# A nanobody interface on a thioredoxin family protein

An arginine on a helix stands out in this site on a thioredoxin family protein from Actinomycetes, placing a positive charge beside an exposed stretch of backbone. The starting nanobody meets both through CDR3, while CDR1, CDR2 and the framework cover neighbouring strands, loops and a second helix. All structures and effects described here come from computational models, and none has been checked by experiment.

Target sequence: MVQVLVLYFASCPNWPEAGRRVRHALDQVGHPETAVTFVPVETDAEAAALGLRGSPTITVDGEDLFPAVLPPAGLSCRIYPTTSGPAGVPDLPDLIAALRERARR

Starting nanobody: QVQLQESGGGLVQAGGSLRLSCAASGTILSKHFVGWYRQAPGKQREWVAGITSLGRTYYADFVKGRFTISRDNAKNTVFLQMNSLKPEDTAVYYCNRPPTDKNPGRAPWGKGTQVTVSS

This is the structural model for those sequences.
């Protein structure tokens, strides 16, 4: 069983879509029972403690799922590189790949 | 119906210790991220500590090693051990389970447990 958090700052609008894509990716990689937990982060101290590196941040077992694109911890809106250009959420294929790579560890 | 009940608060002198408990019915706490929060009069509720379903723990910076969150799965209970208490720790303490995609409502907030630290 894995623990998946979507850490978010409420003023950034992309966390619901991130949750839906993560749900879809978890189902596809064989973790249909794993819940996606939505954790609001409201202060800089919370962001540092919980590892919010721009909203939304997706963690698996406490590690950022996309470590190669880590902005500083903070209450900002996160930008993910995708094949279609910068976006506010990762593409589904990237989520699936990241989750599969995480499972090999 | 999910219900969370906090207990273990009280009046304690600075430097003292208290252990708070969060007992649940209608949900299995070991399957969720569970957080402790506090609210002093006239202030916003602030996050104190969290524990994941896999036992990873997180603490707000102001805790500075004084508090420990833990879980007893057999009792469906989460604890907050508070040591070296300071007057600024005076607040009502709450536990909560955030929403998930499978449980989209946040657990209702309980009544909390009052912690009062005298100087």

Residues are numbered sequentially along each chain, without an antibody numbering scheme. Each trial modifies the best design so far, the incumbent, and is judged against it.

## The CDR3 aspartate and the CDR1 phenylalanine

Trial 1 makes Y58F + D101E. The binder's Y58, in CDR2, lies against target L50. Its D101, in CDR3, forms a salt bridge with target R23 and both touches target V36 and hydrogen-bonds to its backbone. The result is a large predicted loss, with no reliable binding pose. Glutamate keeps the charge but adds a methylene, which may misplace the carboxylate, although the missing tyrosine hydroxyl could also contribute.

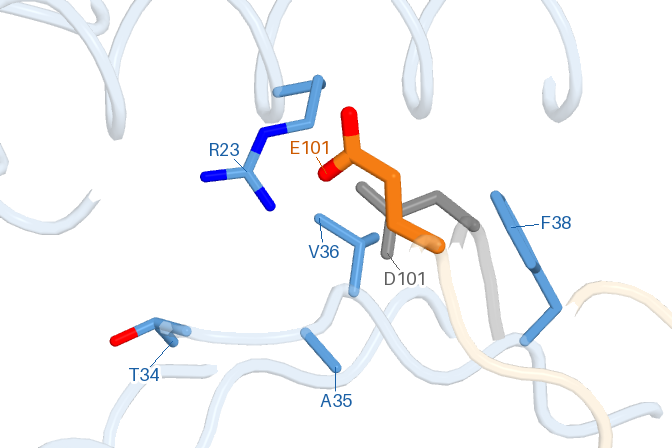
D101E, overlaid on the earlier pose near target R23, V36 and F38, with the old side chain gray, the new one orange and target residues blue. In every panel, a dashed line is a polar contact in that particular model; the discussion ignores those that don't recur across predictions.

In trial 2, F33A removes a CDR1 ring that rests on target L5, V39 and L50. Predicted affinity decreases sharply, and the binder cannot be placed with confidence. A methyl group presumably leaves a gap in this hydrophobic patch or in the binder's own packing.

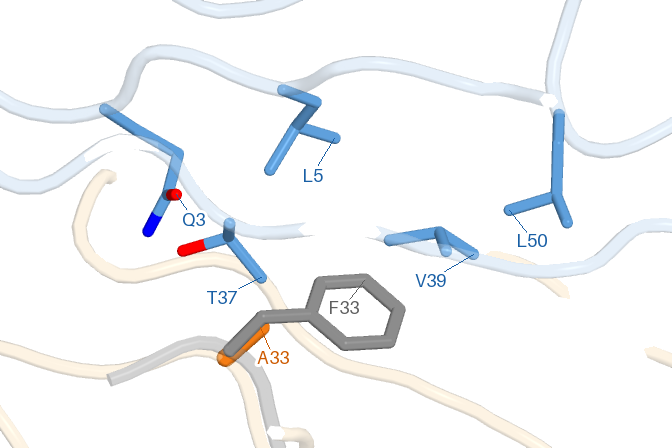
F33A, shown with target L5, V39 and L50.

Trial 3 combines F33V + D101N, altering both that ring and the binder's partner for target R23. The variant comes out far behind in the prediction, again without a dependable pose. Valine is much smaller than phenylalanine, and asparagine has the shape of aspartate without its charge, so either could be responsible.

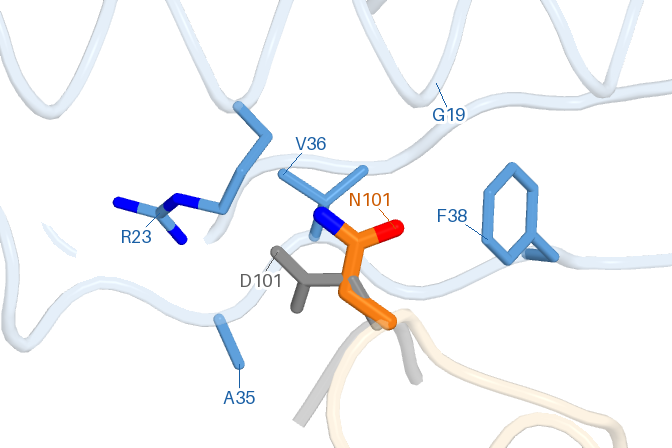
D101N, shown with target R23, A35, V36 and F38.

Trial 4 changes the salt-bridging aspartate alone, with D101W. Predicted binding is greatly reduced and no credible complex emerges. An indole cannot pair electrostatically with target R23 and is probably too bulky for the space beside V36.

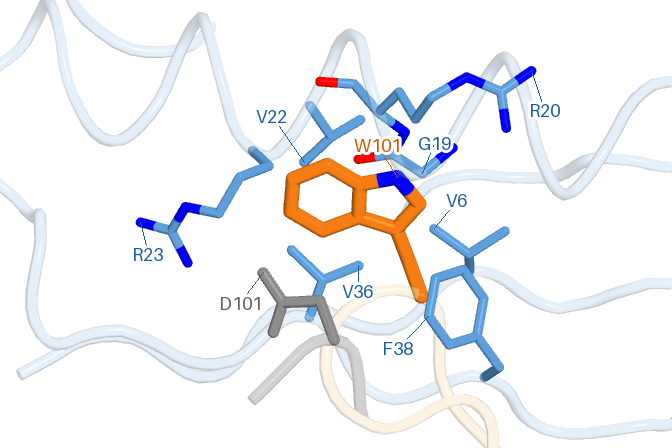
D101W, overlaid on the earlier pose near target R20, R23, V36 and F38.

## CDR2 and the target's N-terminus

Trial 5 makes S53T + L54N in CDR2, where S53 hydrogen-bonds to target Q3 and L54 leans on target V2 and Q3. This design is predicted to bind more tightly and becomes the incumbent. T53 retains the hydrogen bonding and adds packing against Q3, while N54 trades the leucine's contacts for a hydrogen bond to target D61. Framework W47 loses its backbone hydrogen bond to target E46. Small polar residues plausibly suit these polar partners, but the gain cannot be assigned to either substitution.

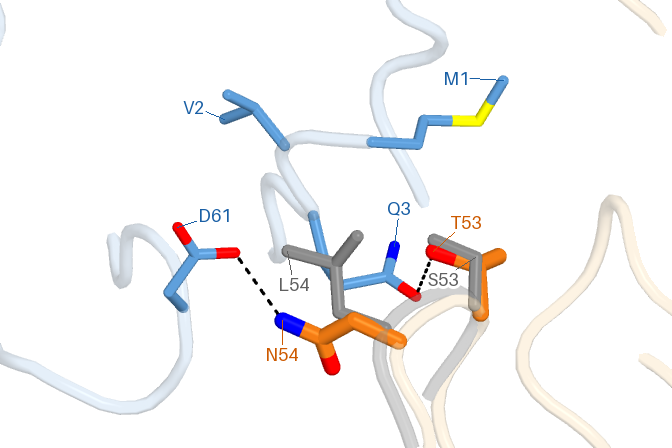
S53T + L54N, shown with target M1, V2, Q3 and D61.

## CDR3 along the loop and strand

Trial 6 pairs Y59L + T100D. The binder's Y59 only grazes target A49, whereas T100 lies along target A35, V36 and T37. A large predicted loss follows. L59 remains peripheral, and D100 keeps A35 and T37 but loses V36, while the binder's D101 picks up contact with A35. A second carboxylate beside D101 may be unfavorable on this uncharged stretch, though Y59L could also matter through the binder's fold.

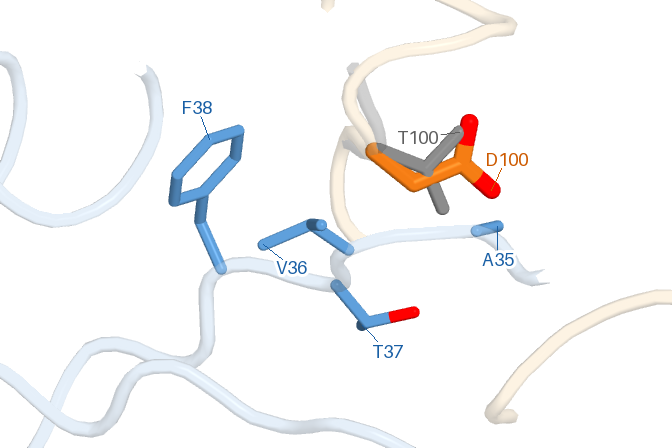
T100D, shown with target A35, V36, T37 and F38.

K102D reverses a CDR3 charge in trial 7. The lysine sits near the similarly charged target R23, hydrogen-bonds to the backbone of target P32, and lies against target E33 and A35. The variant is predicted to bind far more weakly. D102 makes only marginal contact with A35 and forms no salt bridge to R23. The lysine's reach and hydrogen bond apparently outweigh any repulsion, and an acid may also be unwelcome near E33.

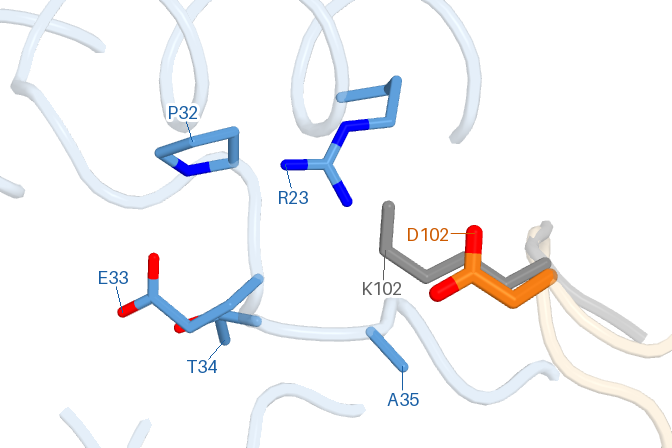
K102D, shown with target R23, P32, E33 and A35.

## CDR2 and the aspartate–glycine loop

Trial 8 introduces R56I, replacing a CDR2 arginine that rests on target G62. Predicted affinity increases substantially, and the variant takes over as incumbent. I56 now packs against target D61. The arginine had no salt bridge with that aspartate, so a compact, branched side chain may offer similar packing without the cost of confining a long, charged one. The small shift in contacts does not by itself explain so large a gain.

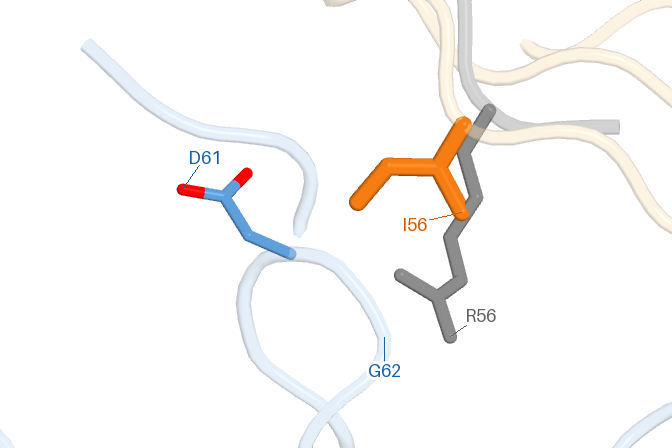
R56I, shown with target D61 and G62.

Trial 9 makes T52L + T100M, replacing the binder threonines that touch target Q3 and target A35 to T37, respectively. Predicted binding is strongly reduced. L52 reaches target L5 instead of Q3, M100 loses target V36, and the binder's P98 gains target V39. Both N54 and I56 lose contact with target D61. The larger side chains may shift the binder on the surface, but their separate effects are unresolved.

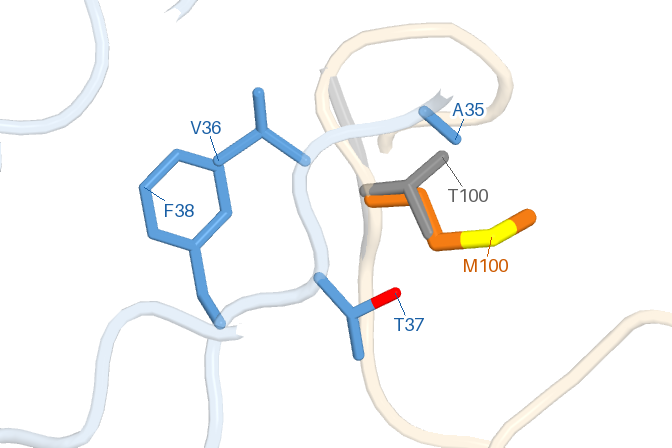
T100M, shown with target A35, V36, T37 and F38.

In trial 10, H32Y + I56Y replaces a CDR1 histidine that just brushes target Q3 and the isoleucine against target D61. The pair falls far behind in the prediction. The binder's Y32 is as marginal as the histidine, while Y56 lies on target G62, as the arginine did. Position 56 may disfavor large side chains, although an effect of H32Y cannot be excluded.

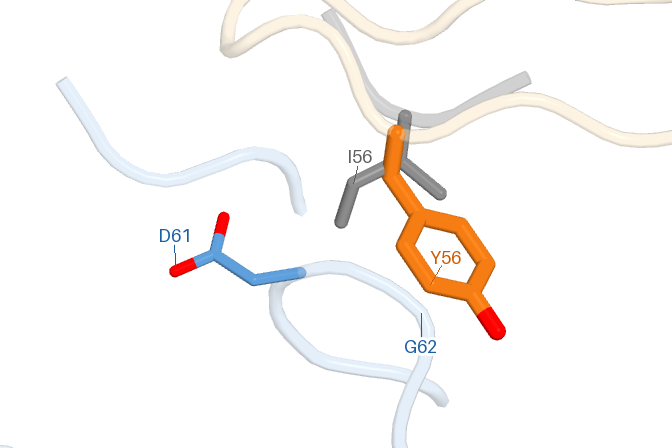
I56Y, shown with target D61 and G62.

## The arginine site and the strand surface

Trial 11 tests D101Q at the binder residue that engages target R23 and V36. The predicted loss is large, and the pose becomes uncertain. Glutamine is both longer than aspartate and neutral. Together with the glutamate, asparagine and tryptophan variants, this suggests a need for both short reach and negative charge, although only glutamine and tryptophan are tested alone.

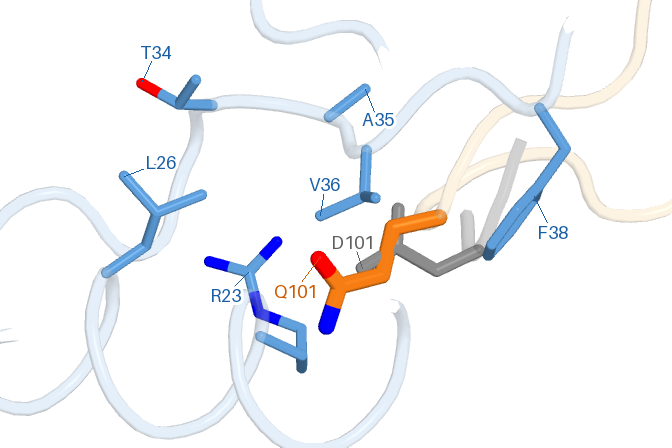
D101Q, overlaid on the earlier pose near target R23, A35, V36 and F38.

Trial 12 makes F33I, at a binder ring that in the incumbent touches target L5 and V39. Predicted affinity drops steeply, with no trustworthy placement of the binder. Since alanine and valine variants fare similarly, hydrophobicity alone seems insufficient, and the size or flat shape of the ring probably matters.

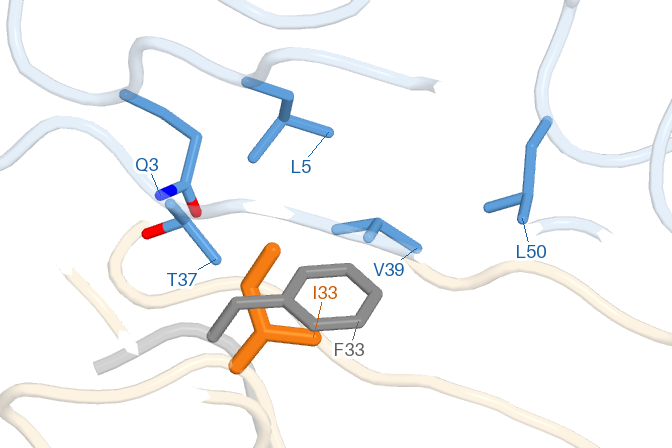
F33I, shown with target L5, V39 and L50.

T52F, in trial 13, replaces the CDR2 threonine next to target Q3. This variant is predicted to bind much more weakly and yields no well-defined pose. As the variant carrying leucine here also falls behind, there may be little room at this position.

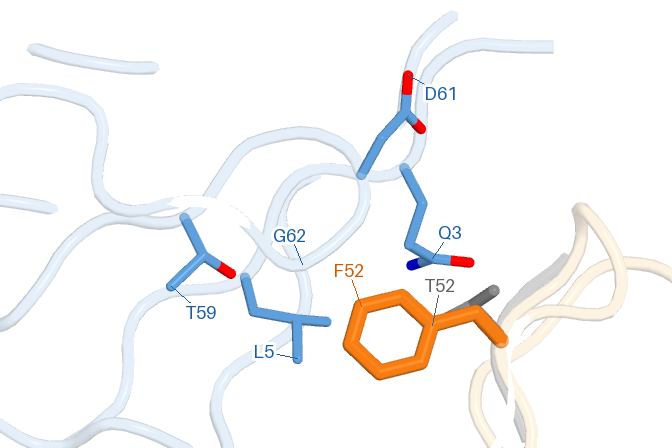
T52F, shown with target Q3, L5, D61 and G62.

## Branched side chains in CDR2 and CDR3

Trial 14 trims the isoleucine against target D61 with I56V. Predicted binding is essentially unchanged, and the incumbent keeps I56. V56 only skims target D61 and G62, and the binder's N54 loses its hydrogen bond to D61. Neither that bond nor close packing here therefore looks essential. The earlier gain may owe more to exchanging arginine for a compact residue than to any particular contact.

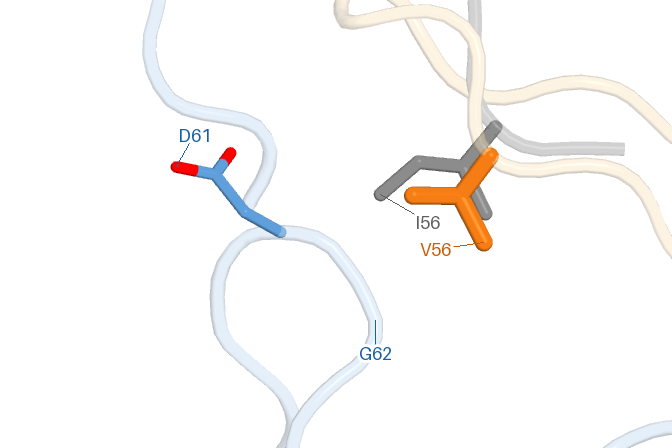
I56V, shown with target D61 and G62.

Trial 15 makes T100E alone, at the binder threonine spanning target A35, V36 and T37. Predicted affinity decreases, though less severely than in the paired trials at this position. E100 keeps A35 and T37 but loses V36, just as aspartate and methionine do. Because methionine is neutral, shape is the likelier common factor: a β-branched threonine may fit better and favor an extended CDR3 backbone.

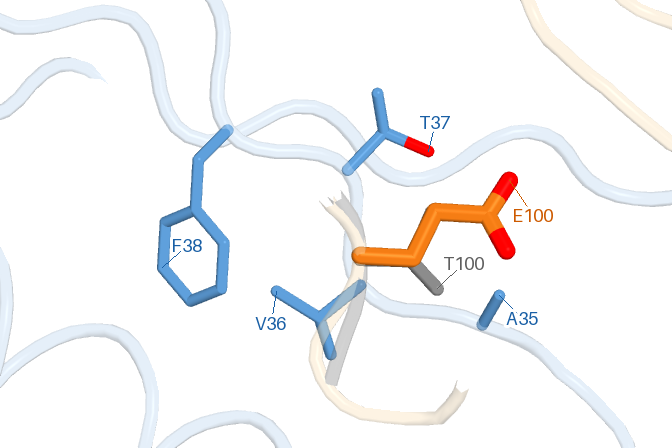
T100E, shown with target A35, V36, T37 and F38.

Trial 16 introduces P98L in CDR3, where the proline touches target T37. The substitution brings a predicted gain and is carried forward. L98 extends across target T37, V39 and P40, and the binder's N54 adds a hydrogen bond to the backbone of target M1. The binder's F33, meanwhile, loses contact with target L5 and V39. Leucine probably helps by covering more of the strand's nonpolar surface, taking over part of the ring's role.

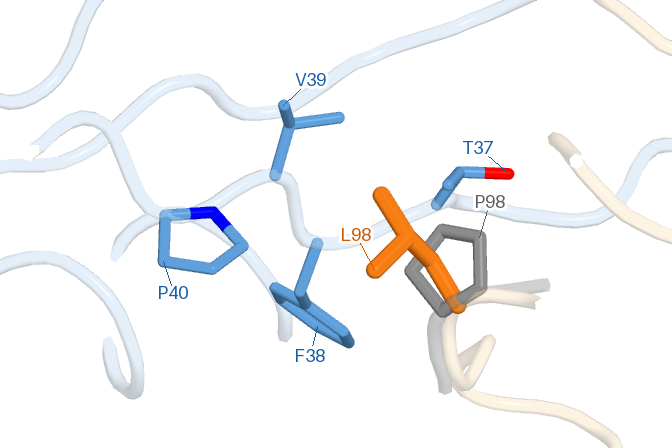
P98L, shown with target T37, F38, V39 and P40.

## The resulting complex

The best design overall carries S53T + L54N + R56I + P98L. It comes out far ahead of the starting nanobody in the prediction, and its interface is modelled with confidence.

Final nanobody: QVQLQESGGGLVQAGGSLRLSCAASGTILSKHFVGWYRQAPGKQREWVAGITTNGITYYADFVKGRFTISRDNAKNTVFLQMNSLKPEDTAVYYCNRLPTDKNPGRAPWGKGTQVTVSS

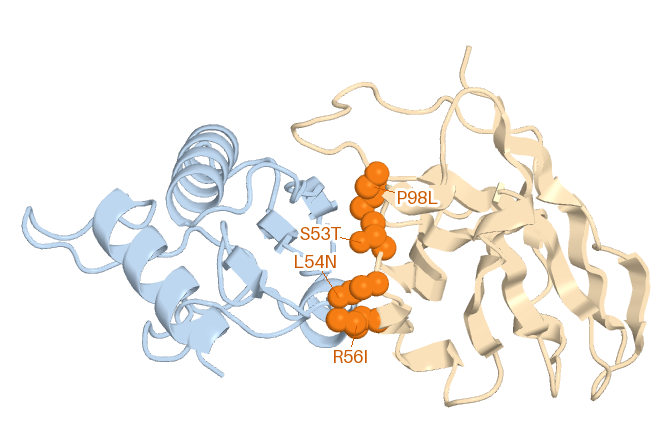
The whole final complex, with the target pale blue, the binder pale orange and the side chains that differ from the start as orange spheres.

## What the target wants from a binder

The predictions favor a CDR3 that runs along the target's loop and strand, with backbone hydrogen bonds from P99 to target F38 and from D101 to target V36. They favor aspartate at binder position 101 to meet target R23, threonine at 100, lysine at 102 to reach the backbone of target P32, and leucine at 98 to cover target T37, V39 and P40.

In CDR2, they favor a small residue at 52, the T53 and N54 pair facing target M1, Q3 and D61, and isoleucine or valine at 56. The binder's W47 and Y58 cover the helix around target L50, though neither is tested alone. Binder F33 is best retained: every replacement tried accompanies a large predicted loss, and although the ring makes no direct contact in the final model, it may support the surrounding loops.

The predictions argue against replacing the binder's D101, placing acids at 100 or 102, shrinking F33, or putting bulky side chains at 52 and probably 56.